Sequence changes in a minibinder against a LAGLIDADG homing endonuclease domain-containing protein

The target is a homing endonuclease LAGLIDADG domain-containing protein from the Parcubacteria group, possibly a single domain of it. The site considered here is formed mainly by β-strands and adjoining loops.

Target sequence: MSNKSEFYRAVRDETYRTREEIRDRITDEYILGLFEGEGCFGNMRDGRGNQVPAFMLKMHVRDKELIEGIRDYLGVPDRVYEYKHGGRHYALLQIRDIGTLKNKIVPIFHTKLLGHKGTQLEAWLKKYPYLRGLHQK

Starting binder, 72 residues: RKEYYQLGFELYTQAPNDEEAFKAFAEELMAEGMSEEEAKEEADEIFGAFFDLMDENGELTLDEVLEYAENN

Computed backbone of the complex, before any changes:
Amino acid sequence: MSNKSEFYRAVRDETYRTREEIRDRITDEYILGLFEGEGCFGNMRDGRGNQVPAFMLKMHVRDKELIEGIRDYLGVPDRVYEYKHGGRHYALLQIRDIGTLKNKIVPIFHTKLLGHKGTQLEAWLKKYPYLRGLHQK
Amino acid sequence: RKEYYQLGFELYTQAPNDEEAFKAFAEELMAEGMSEEEAKEEADEIFGAFFDLMDENGELTLDEVLEYAENN
Repeated sequence: MSNKSEFYRAVRDETYRTREEIRDRITDEYILGLFEGEGCFGNMRDGRGNQVPAFMLKMHVRDKELIEGIRDYLGVPDRVYEYKHGGRHYALLQIRDIGTLKNKIVPIFHTKLLGHKGTQLEAWLKKYPYLRGLHQK
Repeated sequence: RKEYYQLGFELYTQAPNDEEAFKAFAEELMAEGMSEEEAKEEADEIFGAFFDLMDENGELTLDEVLEYAENN
């Protein structure tokens, strides 16, 4: 029986860094890179039919401390939510506050993404033009 | 049952953030007679369903929420 196999099972769900250490190491560039793989600029339709934007970052629950560290870096009050879907267990940060989206999220991301999420963001901003800052376009 | 999903959806989509949505929804459920623990568990279950629906469909709408509630 391999020592390596037992080692990986034992540390699979163990937290590597504290939320505070994660927060202190996070940069805008880190979040940009992570979002390319794990993020979504989402949409909702409220009961009156109005479109409602959402910023979503979702990872396996083993990385909940990373997601909470990002929340703390951003300085937002949003709850990191744990949930199960399709046999997987997730940690989700969702930000819907318009002021936060306009003043914190969009400035980090707009024109900075390199992959498909950049296209998603441009479409998102066309749908929610009030998220653009003054003189941004 | 569908009433709670509809109420949760309205509060979720109208609140400025998830924490305020959760607080408001749990308070409404307590006003309906649930204990604090029961209300928080129900709000978590219903909001979890919203996350599932957004993950599946890329968009969350009242029609999808009510269909989910009817079938689950």

All structures and outcomes are computed, not measured, with the effect of each swap inferred from a predicted interface. The starting binder cannot be placed on the target with confidence. Each trial begins from the best design so far, and its swaps are carried forward only where stated.

Trial 1. E19R+L62R puts arginine in place of the binder's Glu19 in helix 2 and Leu62 in helix 4, neither of which has assignable contacts. With these swaps, binding is expected to decrease relative to the starting design. The variant also lacks a reliable position on the target, so contacts cannot explain the decline.

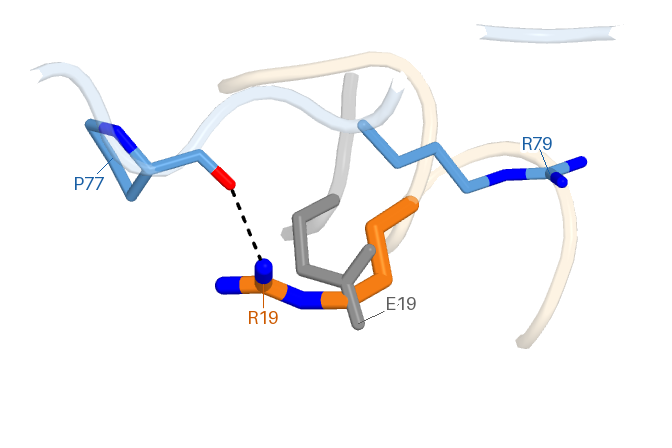
E19R is shown with target Pro77 and Arg79, with the old side chain in gray, the new one in orange and target residues in blue. Throughout, dashed lines are the polar contacts of just the one model drawn; the description keeps to bonds found in a majority of the models.

Trial 2. E45P+E59Y changes Glu45 in helix 3 and the loop residue Glu59 of the still unplaced binder. The predicted interaction loses strength against the starting design, and no dependable binding mode appears. Proline may disturb helix 3, since it cannot donate a backbone hydrogen bond, but its effect cannot be separated from that of the tyrosine.

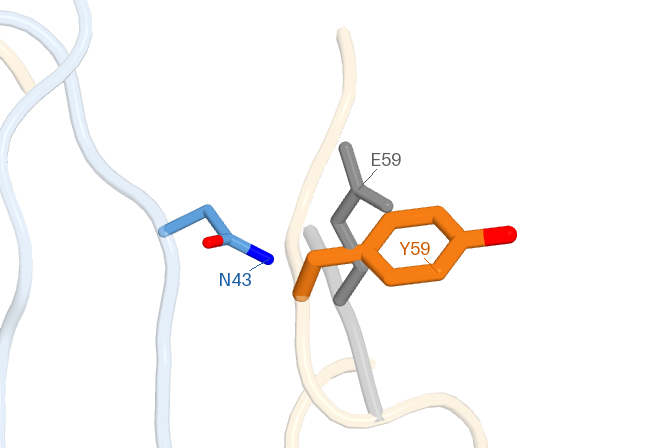
E59Y is shown with target Asn43, with the old binder laid onto the new pose.

Trial 3. P16Y+D55L replaces the binder's Pro16, in the loop before helix 2, and Asp55 in helix 3, both without known partners. As a result, predicted affinity decreases. The placement stays uncertain, leaving no structural grounds for blaming either swap.

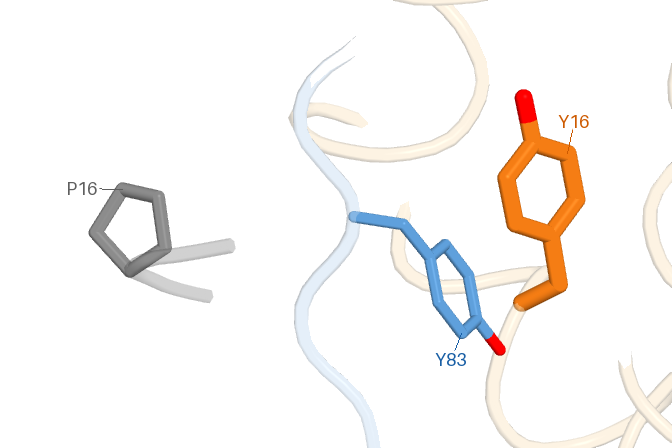
P16Y is shown with target Tyr83, with the old binder superimposed on the new pose.

Trial 4. M54F exchanges the binder's flexible Met54 in helix 3, whose contacts are undefined, for an aromatic residue. The swap seems inconsequential for predicted binding. A different hydrophobic side chain here does not settle the binder on the target, and the starting design is retained.

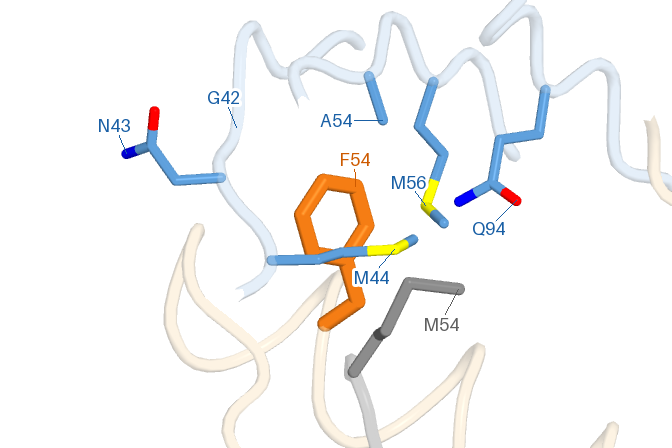
M54F is shown with target Gly42, Asn43, Met44, Ala54, Met56 and Gln94.

Trial 5. P16S+F22Y puts serine at the binder's loop position 16 and adds a hydroxyl to Phe22 in helix 2. Neither original residue has established contacts. Once both swaps are made, binding is expected to stay about level with the starting design. The complex remains poorly defined, and neither swap is kept.

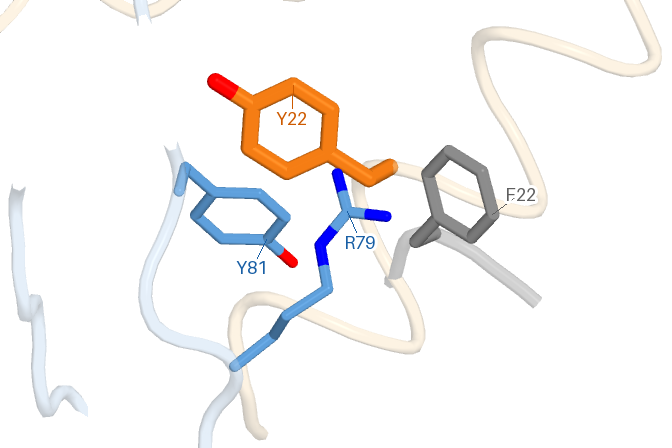
F22Y is shown with target Arg79 and Tyr81.

Trial 6. D18P replaces the binder's Asp18, which sits at the beginning of helix 2 and has no identifiable partner. The modelled interaction gains strength over the starting design. The binder now adopts a credible pose, with Pro18 resting against target Gln94. Proline is well tolerated in the first turn of a helix, and it may stiffen this end while offering a small nonpolar surface. D18P is carried forward.

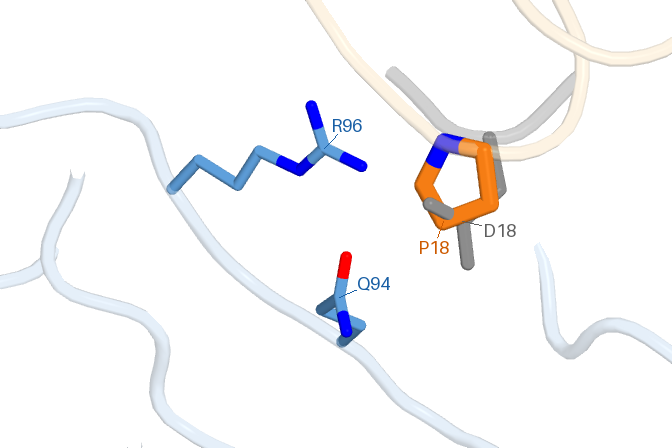
D18P is shown with target Gln94 and Arg96, with the old binder laid onto the new pose.

Trial 7. D44F alters the binder's Asp44 in helix 3, which lies against target Tyr83. Placed in the best design so far, the swap appears unfavorable to predicted binding. The pose becomes uncertain again. A phenyl ring may be too bulky here, or may remove polar interactions that the short carboxylate can supply.

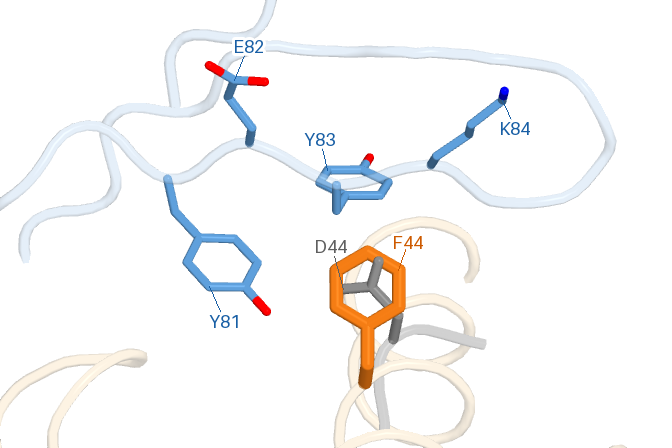
D44F is shown with target Tyr81, Glu82, Tyr83 and Lys84.

Trial 8. G48Q+D55Y changes two residues in the binder's helix 3. Gly48 grazes target Tyr83 and His85, and Asp55 forms a salt bridge with target Lys58. With this pair, computed affinity decreases sharply, and the binder can no longer be placed reliably. Glutamine may crowd a close approach that glycine permits, and tyrosine cannot form the salt bridge, but either swap could be responsible.

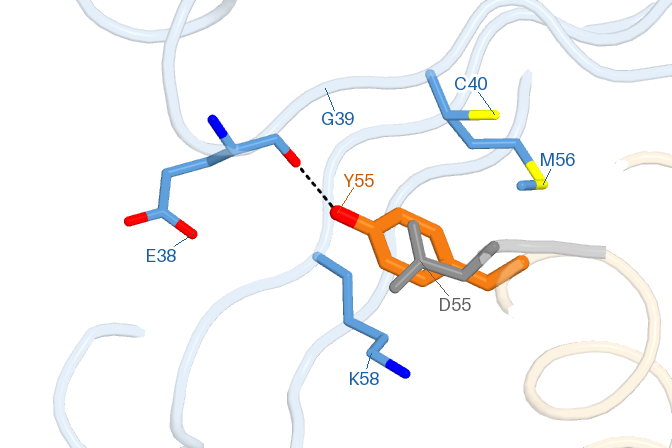
D55Y is shown with target Glu38, Gly39, Cys40, Met56 and Lys58.

Trial 9. F22A removes the ring of the binder's Phe22, which contacts target Tyr81 from helix 2. Binding is expected to increase greatly relative to the best design so far. Ala22 still touches Tyr81, binder Glu19 now meets the same residue, and binder Asp44 reaches target Lys84 and hydrogen bonds to its backbone. Binder Asp52 gives up a hydrogen bond to target Tyr83 and packing against His85. The small side chain probably lets helices 2 and 3 seat better around Tyr81. F22A is carried forward with D18P.

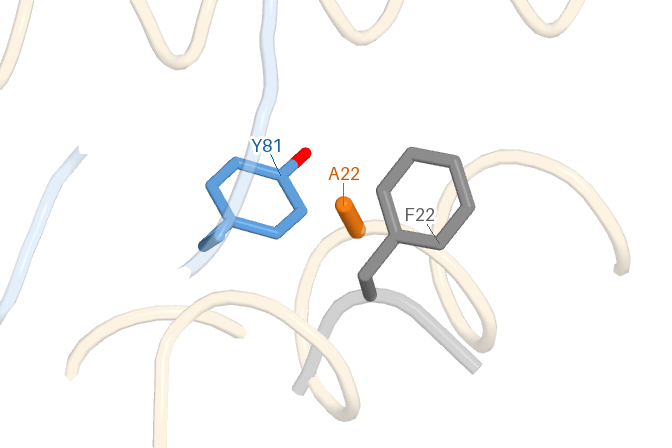
F22A is shown with target Tyr81.

Trial 10. A49L enlarges the binder's Ala49 in helix 3, which only brushes target His85. The predicted interaction loses strength against the best design so far. Leu49 makes the same marginal contact, so the added hydrophobic bulk finds no new packing, although the contacts do not explain the loss itself.

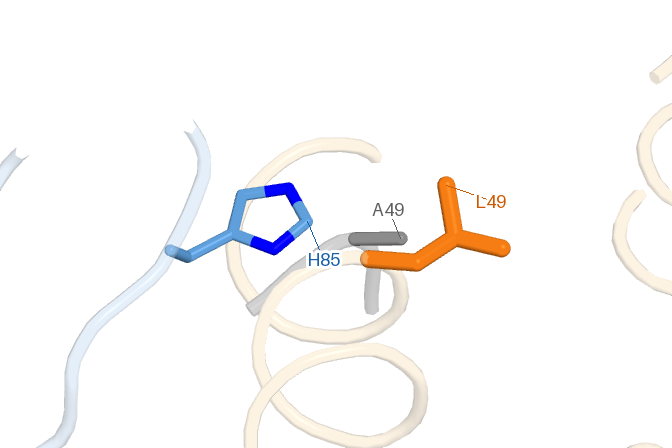
A49L is shown with target His85.

Trial 11. T13F+K23E changes the binder's Thr13 in helix 1, which sits against target Met44 and Asp46, and Lys23 in helix 2, which has no consistent partner. As a result, predicted affinity increases substantially. Phe13 keeps the threonine's contacts and extends to target Arg45 and Val52, while Glu23 forms a salt bridge with target Arg79. Elsewhere, binder Glu19 and Glu20 gain contact with target Val80 and Arg79, respectively, and binder Lys40 hydrogen bonds to the backbone of target Glu82. Some polar links are lost, including a salt bridge from binder Asp52 to target Lys58. Broader aromatic packing and a better charge match are both plausible causes, and neither is isolated. Both swaps are carried forward.

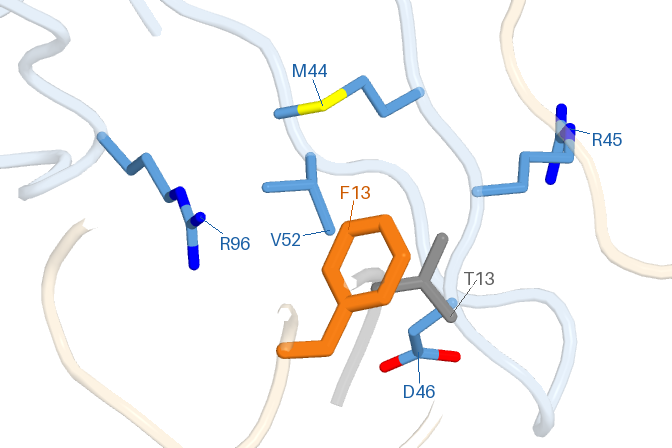
T13F is shown with target Met44, Arg45, Asp46, Val52 and Arg96.

Trial 12. E45I replaces the binder's Glu45 in helix 3, which lightly touches target His85. The swap seems strongly unfavorable to predicted binding. Ile45 touches His85 just as lightly, but binder Tyr12 and Phe13 lose packing against target Arg96 and Arg45, respectively, and binder Lys40 loses its hydrogen bond. New contacts, including a salt bridge from binder Asp55 to target Lys58, do not compensate. The local contact explains little, though a β-branched residue might shift helix 3.

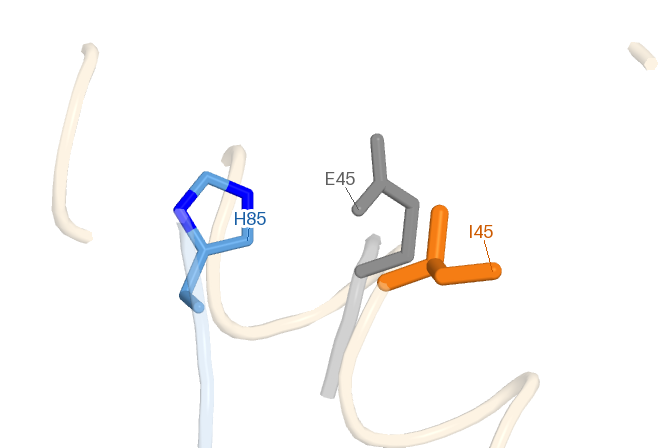
E45I is shown with target His85.

Trial 13. A49E places a charge at the binder's Ala49, which still only skims target His85. Once this swap is made, binding is expected to fall far below that of the best design so far. Glu49 packs against His85 and hydrogen bonds to it. However, binder Pro18, Glu19 and Glu20 lose packing against target Tyr81, Val80 and Arg79, respectively. Together with A49L, this suggests that position 49 suits a small residue, and that a new bond here may come at the expense of helix 2.

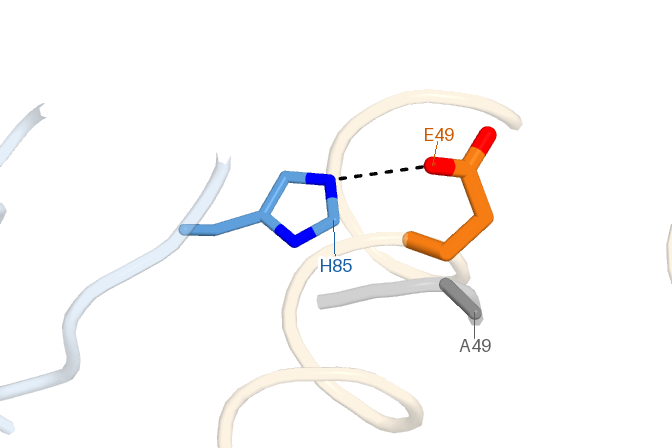
A49E is shown with target His85.

Trial 14. F9Q substitutes a polar amide for the binder's Phe9 in helix 1, which leans on target Asp46. The modelled interaction loses much of its strength. Gln9 contacts target Met44 instead, and binder Phe13 picks up target Asn50 and Gln51, while binder Tyr12, Pro18 and Glu19 lose packing against target Arg96, Tyr81 and Val80, respectively. The ring may help hold helix 1 in a position that suits the rest of the interface.

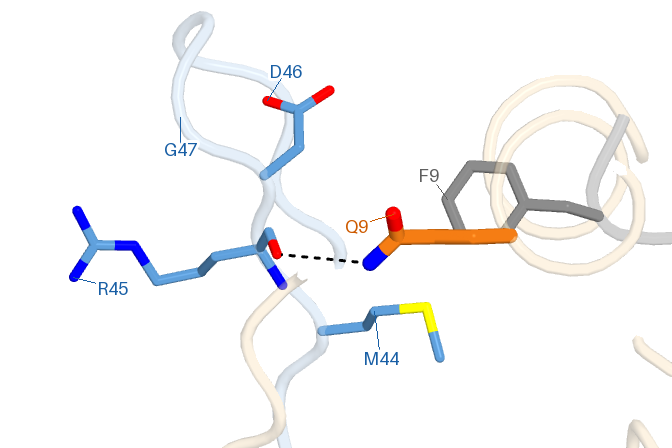
F9Q is shown with target Met44, Arg45, Asp46 and Gly47.

Trial 15. A22K introduces a long, positive side chain where the binder's Ala22 meets target Tyr81. As a result, predicted affinity decreases steeply. Lys22 still contacts Tyr81, but binder Glu19 and Glu20 lose packing against target Val80 and Arg79, and binder Lys40 no longer bonds to target Glu82. As with phenylalanine, a large residue here probably hinders close seating, and positive charge near Arg79 may add to the cost.

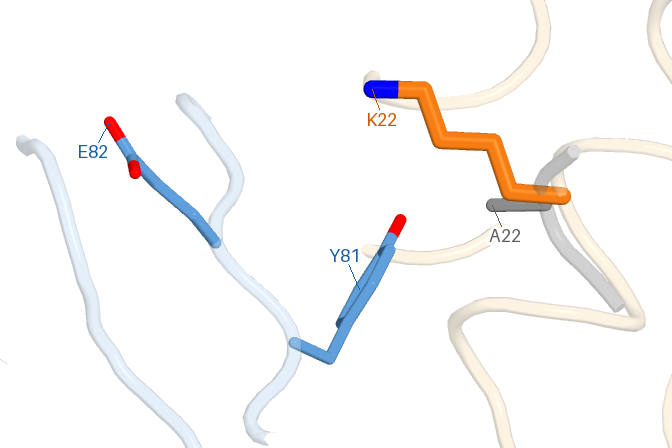
A22K is shown with target Tyr81 and Glu82.

Trial 16. P18N replaces the binder's Pro18, which now rests against target Tyr81 and Gln94. In the best design so far, this swap appears highly unfavorable to computed binding. Asn18 keeps the Tyr81 contact and hydrogen bonds to target Gln94 and Arg96. Meanwhile, the backbone of binder Ala15 loses its bond to Arg96, and binder Phe13 and Glu19 lose packing against target Arg45 and Arg79. Since aspartate also fares worse than proline, rigidity may matter more here than hydrogen bonding.

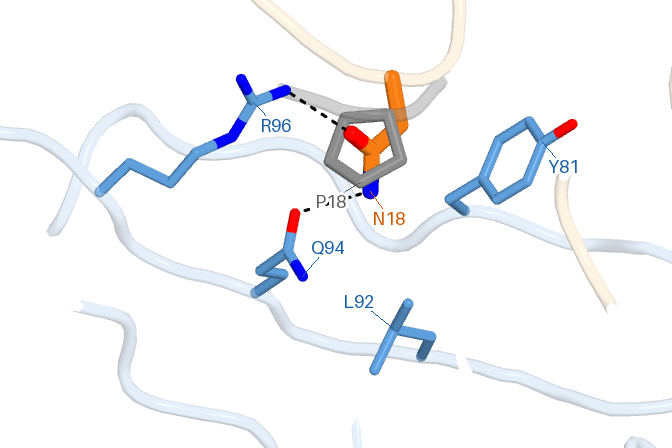
P18N is shown with target Tyr81, Leu92, Gln94 and Arg96.

Trial 17. E23P puts proline in the binder's helix 2 at Glu23, the salt-bridge partner of target Arg79. Binding is expected to decrease markedly relative to the best design so far. Pro23 makes no persistent contact, and binder Glu19 also loses its salt bridge to Arg79, bonding to that residue's backbone and approaching the like-charged target Asp78. Lost charge pairing and distortion of the helix probably both contribute.

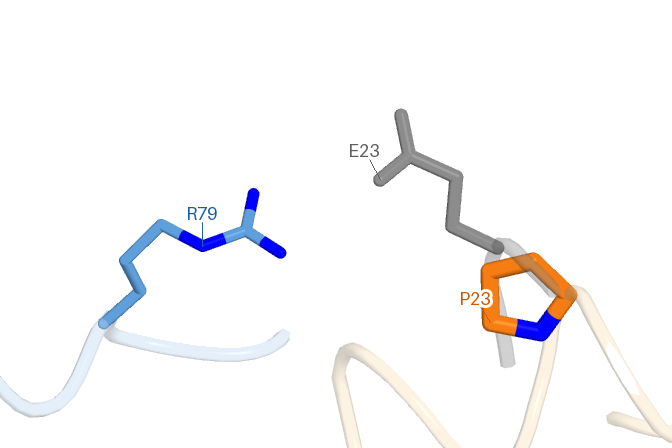
E23P is shown with target Arg79.

Trial 18. E59K reverses the charge of the binder's loop residue Glu59, which lies along target Asn43, Met44 and Arg45 and forms salt bridges with Arg45 and Lys127. The predicted interaction loses considerable strength. Lys59 retains only a glancing contact with Asn43, and binder Met54 loses its packing against target Gly42. The basic residues that attract glutamate most likely repel lysine.

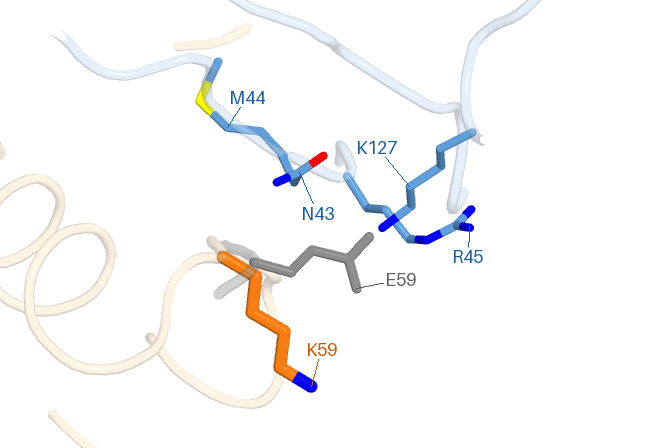
E59K is shown with target Asn43, Met44, Arg45 and Lys127.

The best design overall is that of trial 11, which carries T13F+D18P+F22A+K23E. Its interface is modelled with confidence, and it is predicted to bind far better than the starting design.

Final binder sequence: RKEYYQLGFELYFQAPNPEEAAEAFAEELMAEGMSEEEAKEEADEIFGAFFDLMDENGELTLDEVLEYAENN

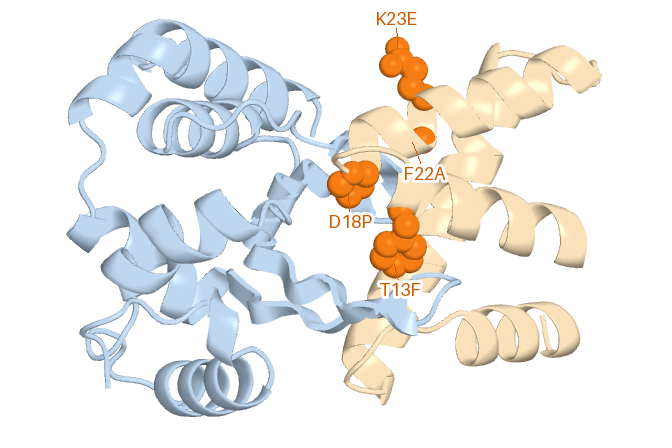
The whole final complex is shown with the target in pale blue, the binder in pale orange and the side chains that differ from the start as orange spheres.

The predictions favor a binder that covers the target's Met44 and Tyr81 regions with nonpolar side chains and meets nearby basic residues with acids. In binder helix 1, this means aromatic residues: Phe9, Tyr12 and Phe13 together cover target Met44 to Asp46, with Tyr12 also bonding to Gln94 and Arg96. Helix 2 does best with rigid Pro18 and small Ala22 against target Tyr81, and with Glu19, Glu20 and Glu23 around target Arg79.

In helix 3 of the final model, Asp44 hydrogen bonds to target Tyr81 and the Lys84 backbone, Phe47 and Phe51 pack against Tyr81, and Met54 lies against target Met44 and Met56. Of these, only positions 44 and 54 are tested, the latter before a pose is established. The following loop favors acidic Glu59 beside target Arg45 and Lys127, while binder Leu60 pairs its backbone with target Asn43 and Arg45.

The predictions disfavor bulky residues at binder positions 22, 44 and 49, lysine at 59, glutamine at 9, isoleucine at 45 and proline in the body of a helix. They also caution against judging a swap by its own new hydrogen bonds, which at positions 18 and 49 accompany lost contacts elsewhere and much weaker predicted binding.